# Replacing residues in a nanobody against a bacterial Mov34/MPN/PAD-1 family protein

Target sequence: MIVVPIGASGQRLVFTSAVIEHFEKYQQLRWWQREAGGQLFARLALPEILIEEATGPRPTDWRTRNTYRPNRAAEQLEIANRFSRDLHFIGDWHTHPERVPAPSRTDIESMHEMVRKSAHHFNGFVLTIVGTDPLPRSLYVSVVSGSNMFPLSATKPIQ

Starting nanobody, numbered sequentially along its chain: QVQLVESGGGLVQAGDSLRLSCAASGRGFSDYAMGWFRQALGKEREFVAVISGDGGEAYYTDSVKGRFTISRDNAKNTVYLQMNSLKPEDTAVYYCARGQSANVISFLLGVNRLYWGQGTQVTVSS

Computed backbone of the complex, before any changes:
């Protein structure tokens, strides 16, 4: 698992082994692999926010080598289903074909659009990007709050 | 501009109870998740509890579950922390905090955008 402190808050994101395995399954290590993505769900064992599930990609999602567009109706059903199991939607993940990823201009634009449409319900959102290097090196994590993006750093390697 | 004023702290013995209050100024109190953090001497501020804007969801750090209860009275613009079975390790300055929305996840992830009270001291002697 990978532990990512949230600033100096005393709280931390914890990416479970199941989620890390899910990310590794979809890393774009081969030229033919399309961009993958989905949603992140967490159980609150505070001060830990345990990211226990990553969903996606879904068969109905639109995917190319460099594009991921999720099925939004499927996303809403996932959120409702997980909430009934005490799993909270906290953000999104997607893959990049570069080794150590950073948010693209498209990623930033999509984030701003989501914030604009949410009418304040998405203040506090985790953006996760998975590159091709071994994790955690290829893991980009940020908290999106308002128009600001706050990158976070992992404190422990995968064991 | 929101102002948050905590009260109810003090010196108590282990096993005692205390109730903290936090009065919020401004409009739209029910639009915002509210929470409590604490900071012991020489330690980082840590999360204690959070409650959603409508009061329908509440979450606690593991060390206080079953002993502490967060609640709110939206008519009085006040959030409370009932602290039972207090232990010496609960000794800290307790801070009230207000989120940017009614959602508890937004409160937890948006710690750098919380509005803070000035704090109230709780001291638990053995």
């Amino acid at each position: 698992m990978i532990v990512v402190p949230i600033g100096a808050s005393g709280q931390r994101l914890v990416f479970t082994s199941a989620v890390i395995e899910h990310f590794e399954k979809y890393q774009q290590l081969r030229w033919w692999q399309r961009e993958a993505g989905g949603q992140l769900f967490a159980r609150l064992a505070l001060p830990e926010i345990l990211i226990e599930e990553a969903t996606g990609p879904r068969p109905t999602d639109w995917r190319t080598r460099n594009t991921y567009r999720p099925n939004r109706a499927a996303e809403q059903l996932e959120i409702a289903n997980r909430f009934s199991r005490d799993l909270h939607f906290i953000g999104d993940w997607h893959t990049h074909p570069e080794r150590v990823p950073a948010p693209s201009r498209t990623d930033i634009e999509s984030m701003h659009e989501m914030v604009r449409k949410s009418a304040h319900h998405f203040n506090g959102f985790v953006l996760t990007i998975v590159g091709t290097d071994p994790l955690p090196r290829s893991l980009y994590v940020s908290v999106v709050s308002g128009s600001n993006m706050f990158p976070l750093s992992a404190t422990k390697p995968i064991q | 501009q929101v102002q948050l004023v905590e009260s109810g702290g003090g010196l108590v013995q282990a096993g005692d109870s205390l109730r903290l209050s936090c009065a919020a100024s401004g409009r739209g109190f029910s639009d915002y998740a509210m929470g409590w953090f604490r900071q012991a001497l020489g330690k980082e501020r840590e999360f204690v509890a959070v409650i959603s804007g409508d009061g329908g969801e509440a979450y606690y750090t593991d060390s206080v579950k079953g002993r502490f209860t967060i609640s709110r009275d939206n008519a009085k613009n006040t959030v409370y922390l009932q602290m039972n079975s207090l232990k010496p390790e609960d000794t800290a300055v307790y801070y009230c905090a207000r989120g940017q929305s009614a959602n508890v996840i937004s409160f937890l992830l948006g710690v750098n955008r919380l509005y803070w009270g000035q704090g109230t001291q709780v001291t638990v002697s053995s």

All structures and binding outcomes here were computed, and none has been checked by experiment.

## Round 1: S101A, S106G, L109V

Introduced into the starting nanobody, S101A, S106G and L109V were a predicted setback for binding. In this CDR3 loop, Ser101 had only grazed the target's His120, but Ser106 had hydrogen-bonded to the backbone of its Asn123, and Leu109 had rested against its Gly124, Phe125 and Val126. The variant could not be placed reliably, so the missing hydroxyl at 106 and shorter side chain at 109 were only possible causes.

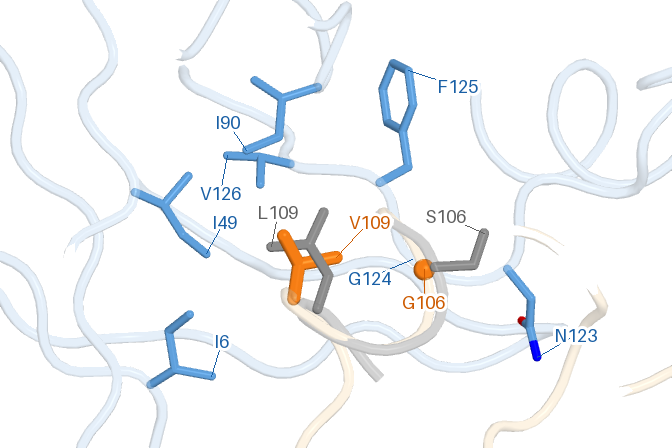
L109V and S106G near the target's Asn123, Gly124, Phe125 and Val126, with old side chains gray, new ones orange and target residues blue. Throughout, dashed lines are the polar contacts of just the one model drawn; the discussion ignores those that don't recur across predictions.

## Round 2: S106G, L109A, N112R

Against the parent sequence, still the starting design, S106G, L109A and N112R likely lost on binding. Glycine again removed a hydroxyl, alanine stripped away most of Leu109's nonpolar surface, and arginine brought a long, charged side chain where Asn112 had met the target's Phe150. No dependable structure emerged to show which mattered.

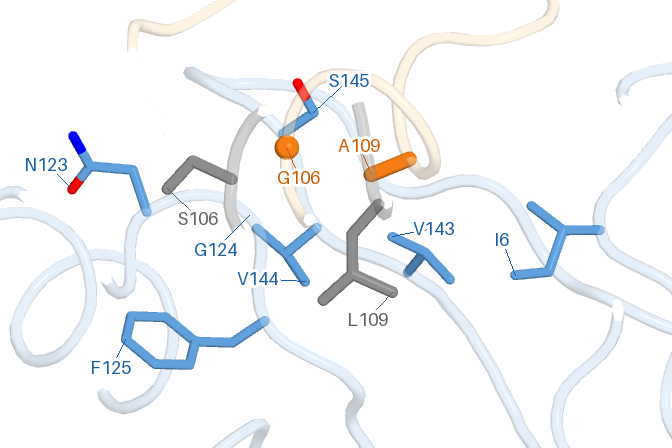
L109A and S106G near the target's Asn123, Gly124 and Phe125.

## Round 3: Y59M, Q100H, N112A

Benchmarked against the parent sequence, the Y59M, Q100H, N112A variant ranked lower for predicted binding. Tyr59 in CDR2 had leaned on the target's Leu44 and hydrogen-bonded to its His88, a polar role that methionine fills poorly. Gln100 had only brushed the target's Asn123, while alanine offered Phe150 less surface than Asn112 had. The variant's own contacts remained uncertain.

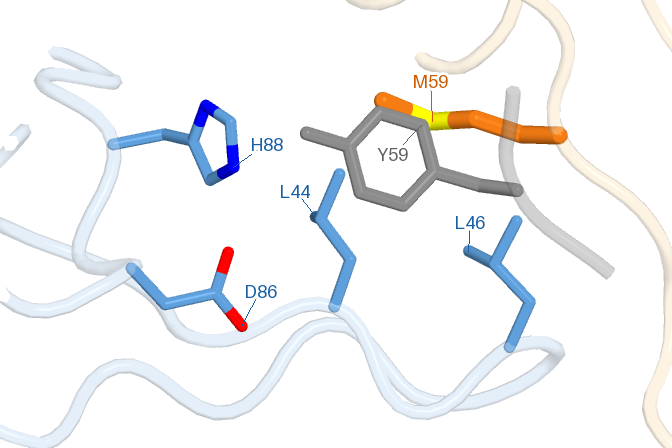
Y59M near the target's Leu44, Leu46, Asp86 and His88.

## Round 4: E57I, S101A, L108Y

The computed effect of E57I, S101A and L108Y on binding, judged against the parent sequence, was a reduction. Glu57 in CDR2 had touched the target's Phe83. Leu108 had nestled against the target's Leu44 and Leu46, with its backbone hydrogen-bonded to Gln11. A rigid tyrosine ring may have fitted those leucines badly, but without a trustworthy model the other replacements could not be excluded.

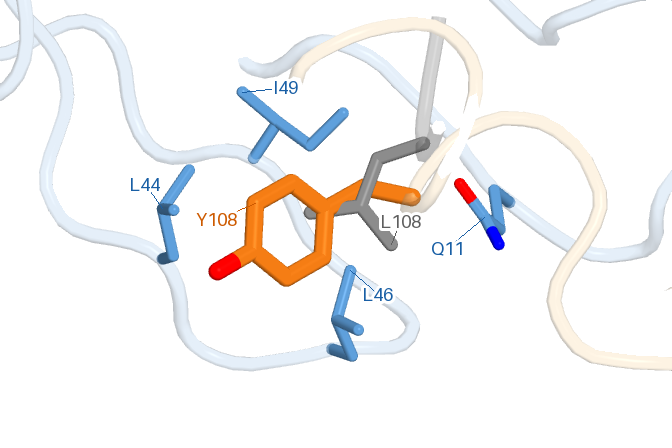
L108Y near the target's Gln11, Leu44, Leu46 and Ile49.

## Round 5: I105V, L109T, R113F

Introduced together, I105V, L109T and R113F were a setback for modelled binding. Valine shortened Ile105, which had lain against the target's Leu44, His88 and Ile90. Threonine made position 109 smaller and more polar, and phenylalanine could not reproduce Arg113's side-chain hydrogen bonding at the target's Ser145. Any of these might have hurt, and the variant's placement was unresolved.

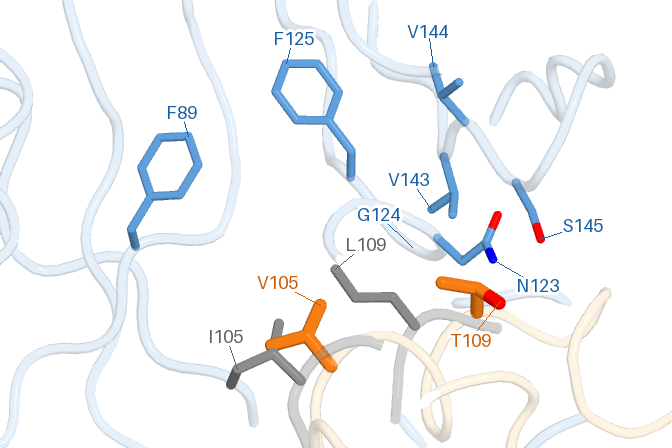
L109T and I105V, with the variant laid onto the earlier design's pose, near the target's Phe89, Gly124, Phe125 and Ser145.

## Round 6: E57R, N112D, R113N

Against the parent sequence, E57R, N112D and R113N likely won on binding. Arg57 kept the contact with the target's Phe83, hydrogen-bonded to its backbone and formed a salt bridge with Asp86, which glutamate would tend to repel. Asn113's compact amide bonded to both the backbone and side chain of the target's Ser145, whereas Asp112 only skimmed Phe150. Elsewhere, the binder's Tyr59 gained a hydrogen bond to Asp86, and its Ser101 met the target's His121.

The added polar contacts plausibly helped, though no single replacement could be credited. This variant became the parent sequence.

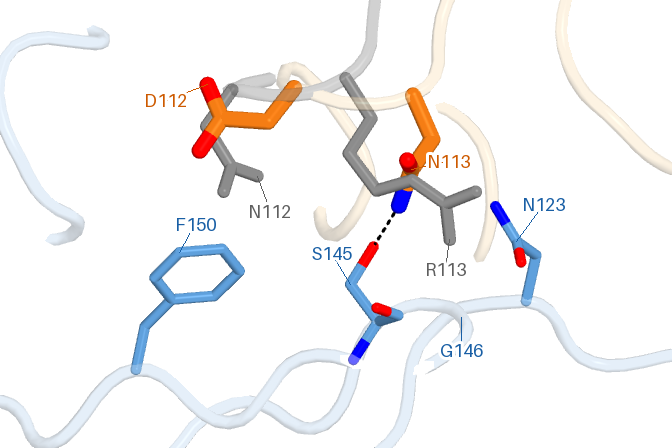
R113N and N112D near the target's Ser145, Gly146 and Phe150.

## Round 7: Y59V, N103L, L108F

Benchmarked against the new parent sequence, the Y59V, N103L, L108F variant ranked far lower for predicted binding. Valine lacked the hydroxyl with which Tyr59 had reached the target's Asp86 and His88. Leucine replaced the polar Asn103 beside the target's Phe122, and a ring again displaced Leu108 from Leu44 and Leu46. No reliable arrangement was found, leaving the cause open.

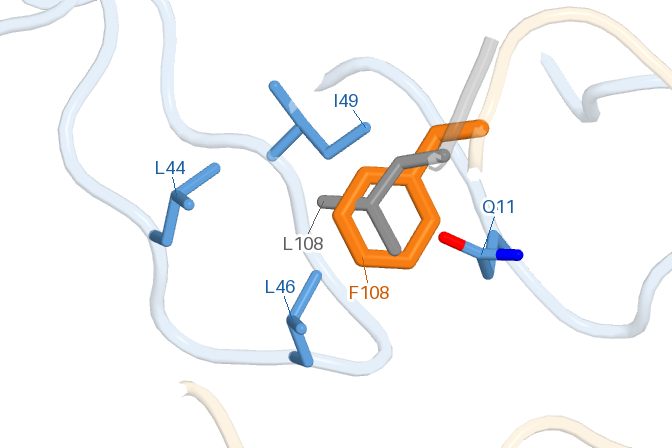
L108F, with the variant laid onto the earlier design's pose, near the target's Gln11, Leu44 and Leu46.

## Round 8: L114Y

The predicted effect of L114Y on binding, judged against the parent sequence, was a large improvement. Leu114 in CDR3 had made no lasting contact, whereas tyrosine hydrogen-bonded to the target's Gln11. The binder's framework also engaged further: Phe37 met the target's Ser9, Phe47 paired with Ser9 backbone to backbone, and Thr61 bonded to the backbone of Leu46.

Arg57 lost its salt bridge, and Tyr59 its bonds to Asp86 and His88. The tyrosine's reach apparently favored a shifted fit around Ser9 and Gln11 that outweighed these losses. L114Y was carried forward into the parent sequence.

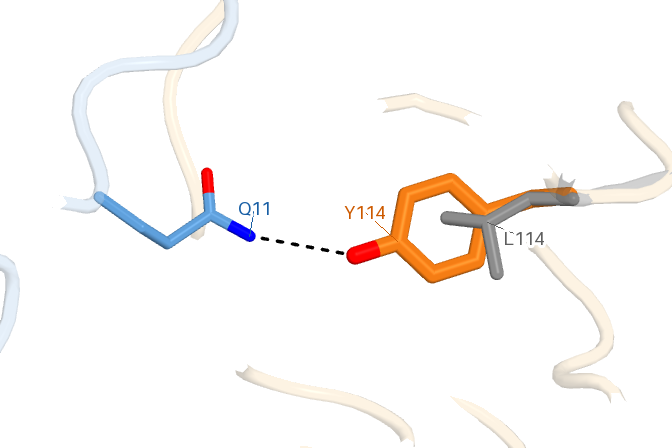
L114Y beside the target's Gln11, with the old binder laid onto the new pose.

## Round 9: D31E, S101T, N113D

Introduced into this binder, D31E, S101T and N113D were a predicted setback for binding. Position 31 in CDR1 still made no steady contact, and Thr101 newly touched the target's Asn123. Asp113 kept a hydrogen bond to the target's Ser145 but lost the one to its backbone, perhaps because aspartate lacks asparagine's amide donor. The binder's Phe47, Gln100 and Gly110 also lost their respective contacts with Ser9, Gly146 and Ser145.

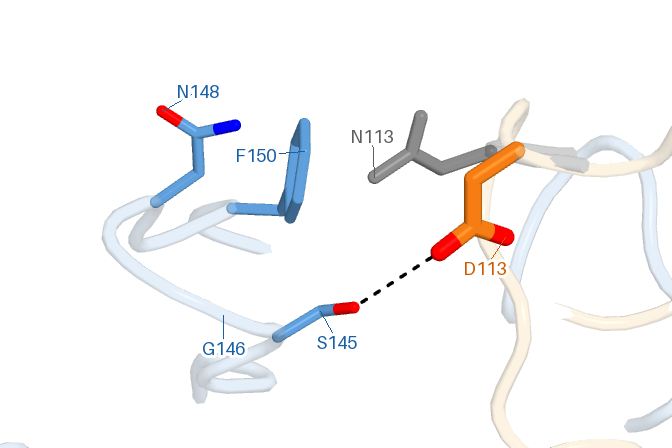
N113D near the target's Ser145, Gly146, Asn148 and Phe150.

## Round 10: Q100N, V111I, Y114P

Against the parent sequence, Q100N, V111I and Y114P likely lost on binding by a wide margin. The shorter Asn100 no longer reached the target's Gly146. Val111 had sat against the target's Ile6 and Phe150, while isoleucine traded Ile6 for Val143 and Ser145. Pro114 made no bond to Gln11, and the framework contacts gained in round 8 vanished. Arg57's salt bridge returned without compensating, suggesting that it mattered less than the fit around Ser9.

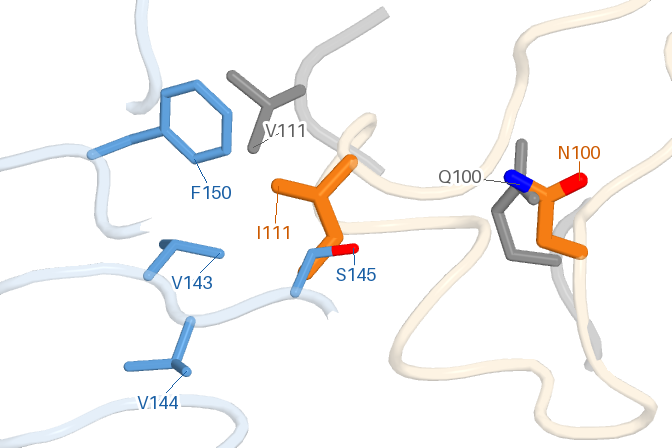
V111I and Q100N near the target's Val143, Ser145 and Phe150, with the old binder laid onto the new pose.

## Round 11: Y59H, L108K, L109M

Benchmarked against the parent sequence, the Y59H, L108K, L109M variant ranked much lower for computed binding. Tyr59, Leu108 and Leu109 had covered the target's nonpolar Leu44, Leu46 and Val126. Histidine was smaller, methionine more flexible, and lysine charged. Burying that charge against leucines would be costly, although the modelled complex was too uncertain to confirm this explanation.

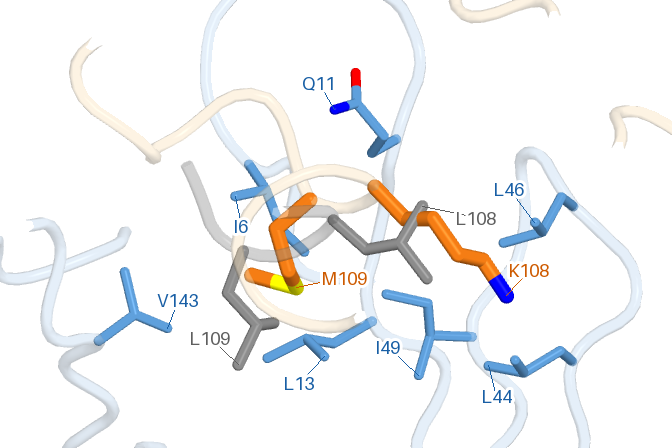
L109M and L108K, with the variant laid onto the earlier design's pose, near the target's Leu13, Leu44, Leu46 and Val143.

## Round 12: S106N, V111T, D112N

The modelled effect of S106N, V111T and D112N on binding, judged against the parent sequence, was a large reduction. Ser106 had grazed the target's Phe122, and asparagine instead met Asn123. Thr111 still touched Ile6 and Phe150. In the parent sequence, Asp112 had lain against the target's Gly7 and Ala8, hydrogen-bonding to the Ala8 backbone and to Ser9, but Asn112 merely brushed Ala8. A carboxylate may suit that loop's hydrogen-bond donors better than an amide. The binder's Phe47, Gln100 and Gly110 lost contacts too.

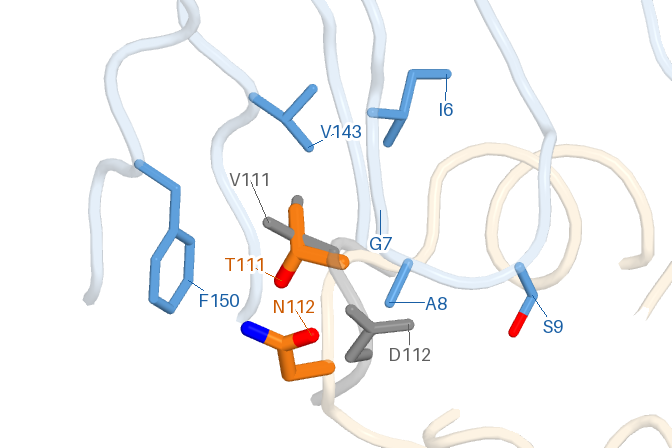
V111T and D112N near the target's Ile6, Gly7, Ala8, Ser9 and Phe150.

## Round 13: V111T

Introduced alone, V111T was a predicted setback for binding. Threonine kept valine's shape and its contacts with the target's Ile6 and Phe150, but put a hydroxyl in nonpolar surroundings. That may have unsettled the fit: the binder's Phe47 and Gly110 lost backbone bonds to Ser9 and Ser145, and Asp112 left Gly7. The drop was smaller than in round 12, implying that S106N, D112N or both had added to that loss.

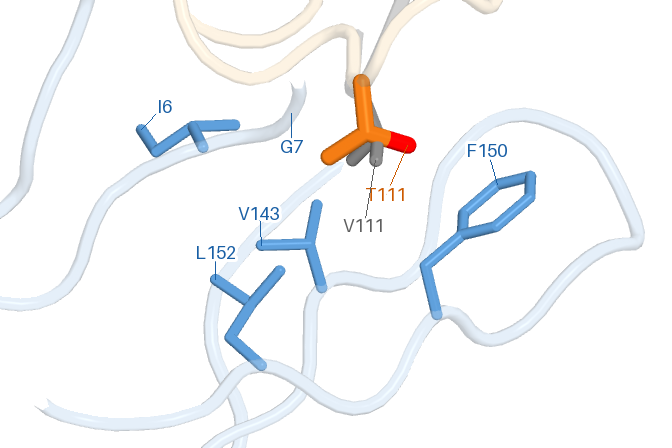
V111T near the target's Ile6, Val143 and Phe150.

## Round 14: Y114E

Against the parent sequence, Y114E likely lost heavily on binding. Glutamate can accept hydrogen bonds, yet it held no steady contact with the target's Gln11. The binder's Phe37 and Phe47 lost their hold on Ser9, and Gln100 left Gly146, although Tyr59 regained its bond to His88. Polarity alone therefore seemed insufficient at position 114, where tyrosine's length and ring probably mattered too.

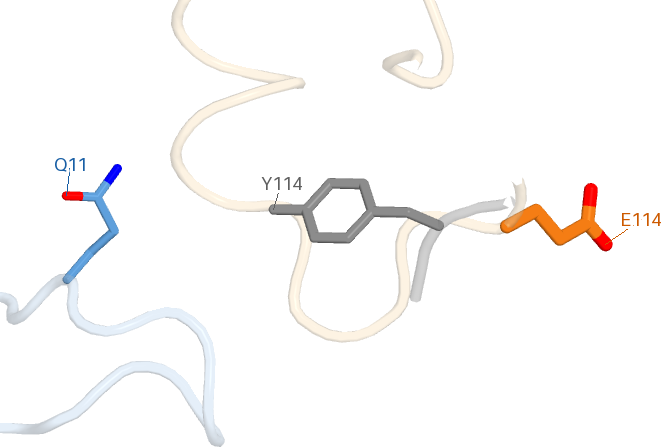
Y114E beside the target's Gln11.

## Round 15: R57V, V111L, Y114N

Benchmarked against the parent sequence, the R57V, V111L, Y114N variant ranked far lower for predicted binding. Valine shortened the side chain facing the target's Phe83, leucine enlarged the one against Ile6 and Phe150, and asparagine lacked tyrosine's reach toward Gln11. The result matched other losses of Tyr114, but no credible structure was available to separate the effects.

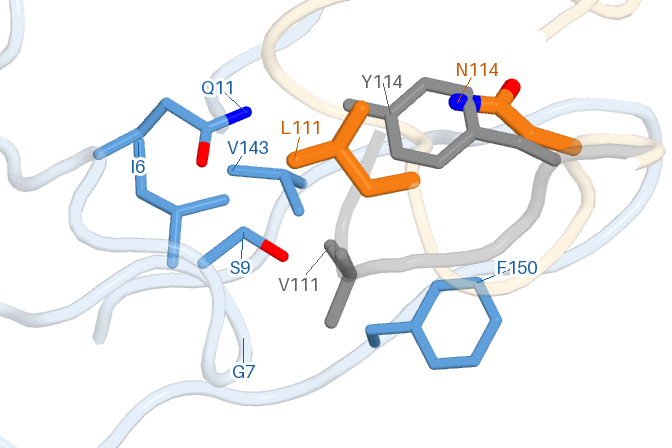
V111L and Y114N, with the variant laid onto the earlier design's pose, near the target's Ile6, Gln11 and Phe150.

## What this target wants from a binder

The best design came from round 8 and carried E57R, N112D, R113N and L114Y. It had a confidently modelled interface and was predicted to bind far better than the start.

Final sequence: QVQLVESGGGLVQAGDSLRLSCAASGRGFSDYAMGWFRQALGKEREFVAVISGDGGRAYYTDSVKGRFTISRDNAKNTVYLQMNSLKPEDTAVYYCARGQSANVISFLLGVDNYYWGQGTQVTVSS

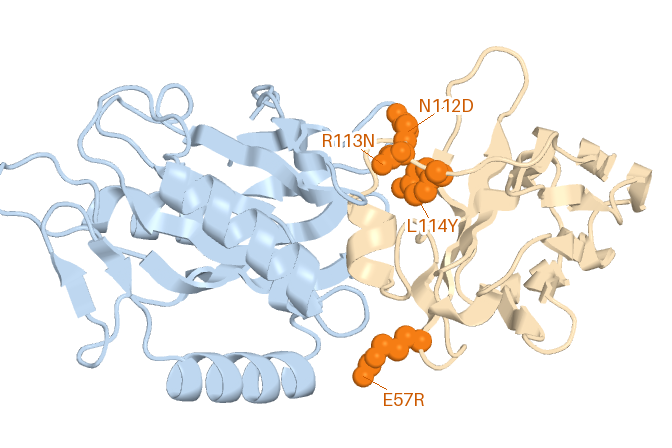
The whole final complex, with the target pale blue, the binder pale orange and the side chains that differ from the start as orange spheres.

The predictions most clearly favored Tyr114 reaching the target's Gln11 and nonpolar Val111 against its Ile6 and Phe150, since both positions were tested alone. Grouped replacements supported Asp112 at the target's Ala8 and Ser9, and Asn113 at its Ser145. They also favored keeping the binder's Tyr59, Ile105, Leu108 and Leu109 over the nonpolar surface formed by Leu44, Leu46, Ile90 and Val126. Arg57 stayed against the target's Phe83, but its salt bridge appeared dispensable.

The predictions argued against a hydroxyl at binder position 111 and shorter side chains at 114 and, more tentatively, against rings or charge at 108 and shrinking 109. They also favored preserving the backbone bond between the binder's Phe47 and the target's Ser9, which every later variant with a usable structure had lost.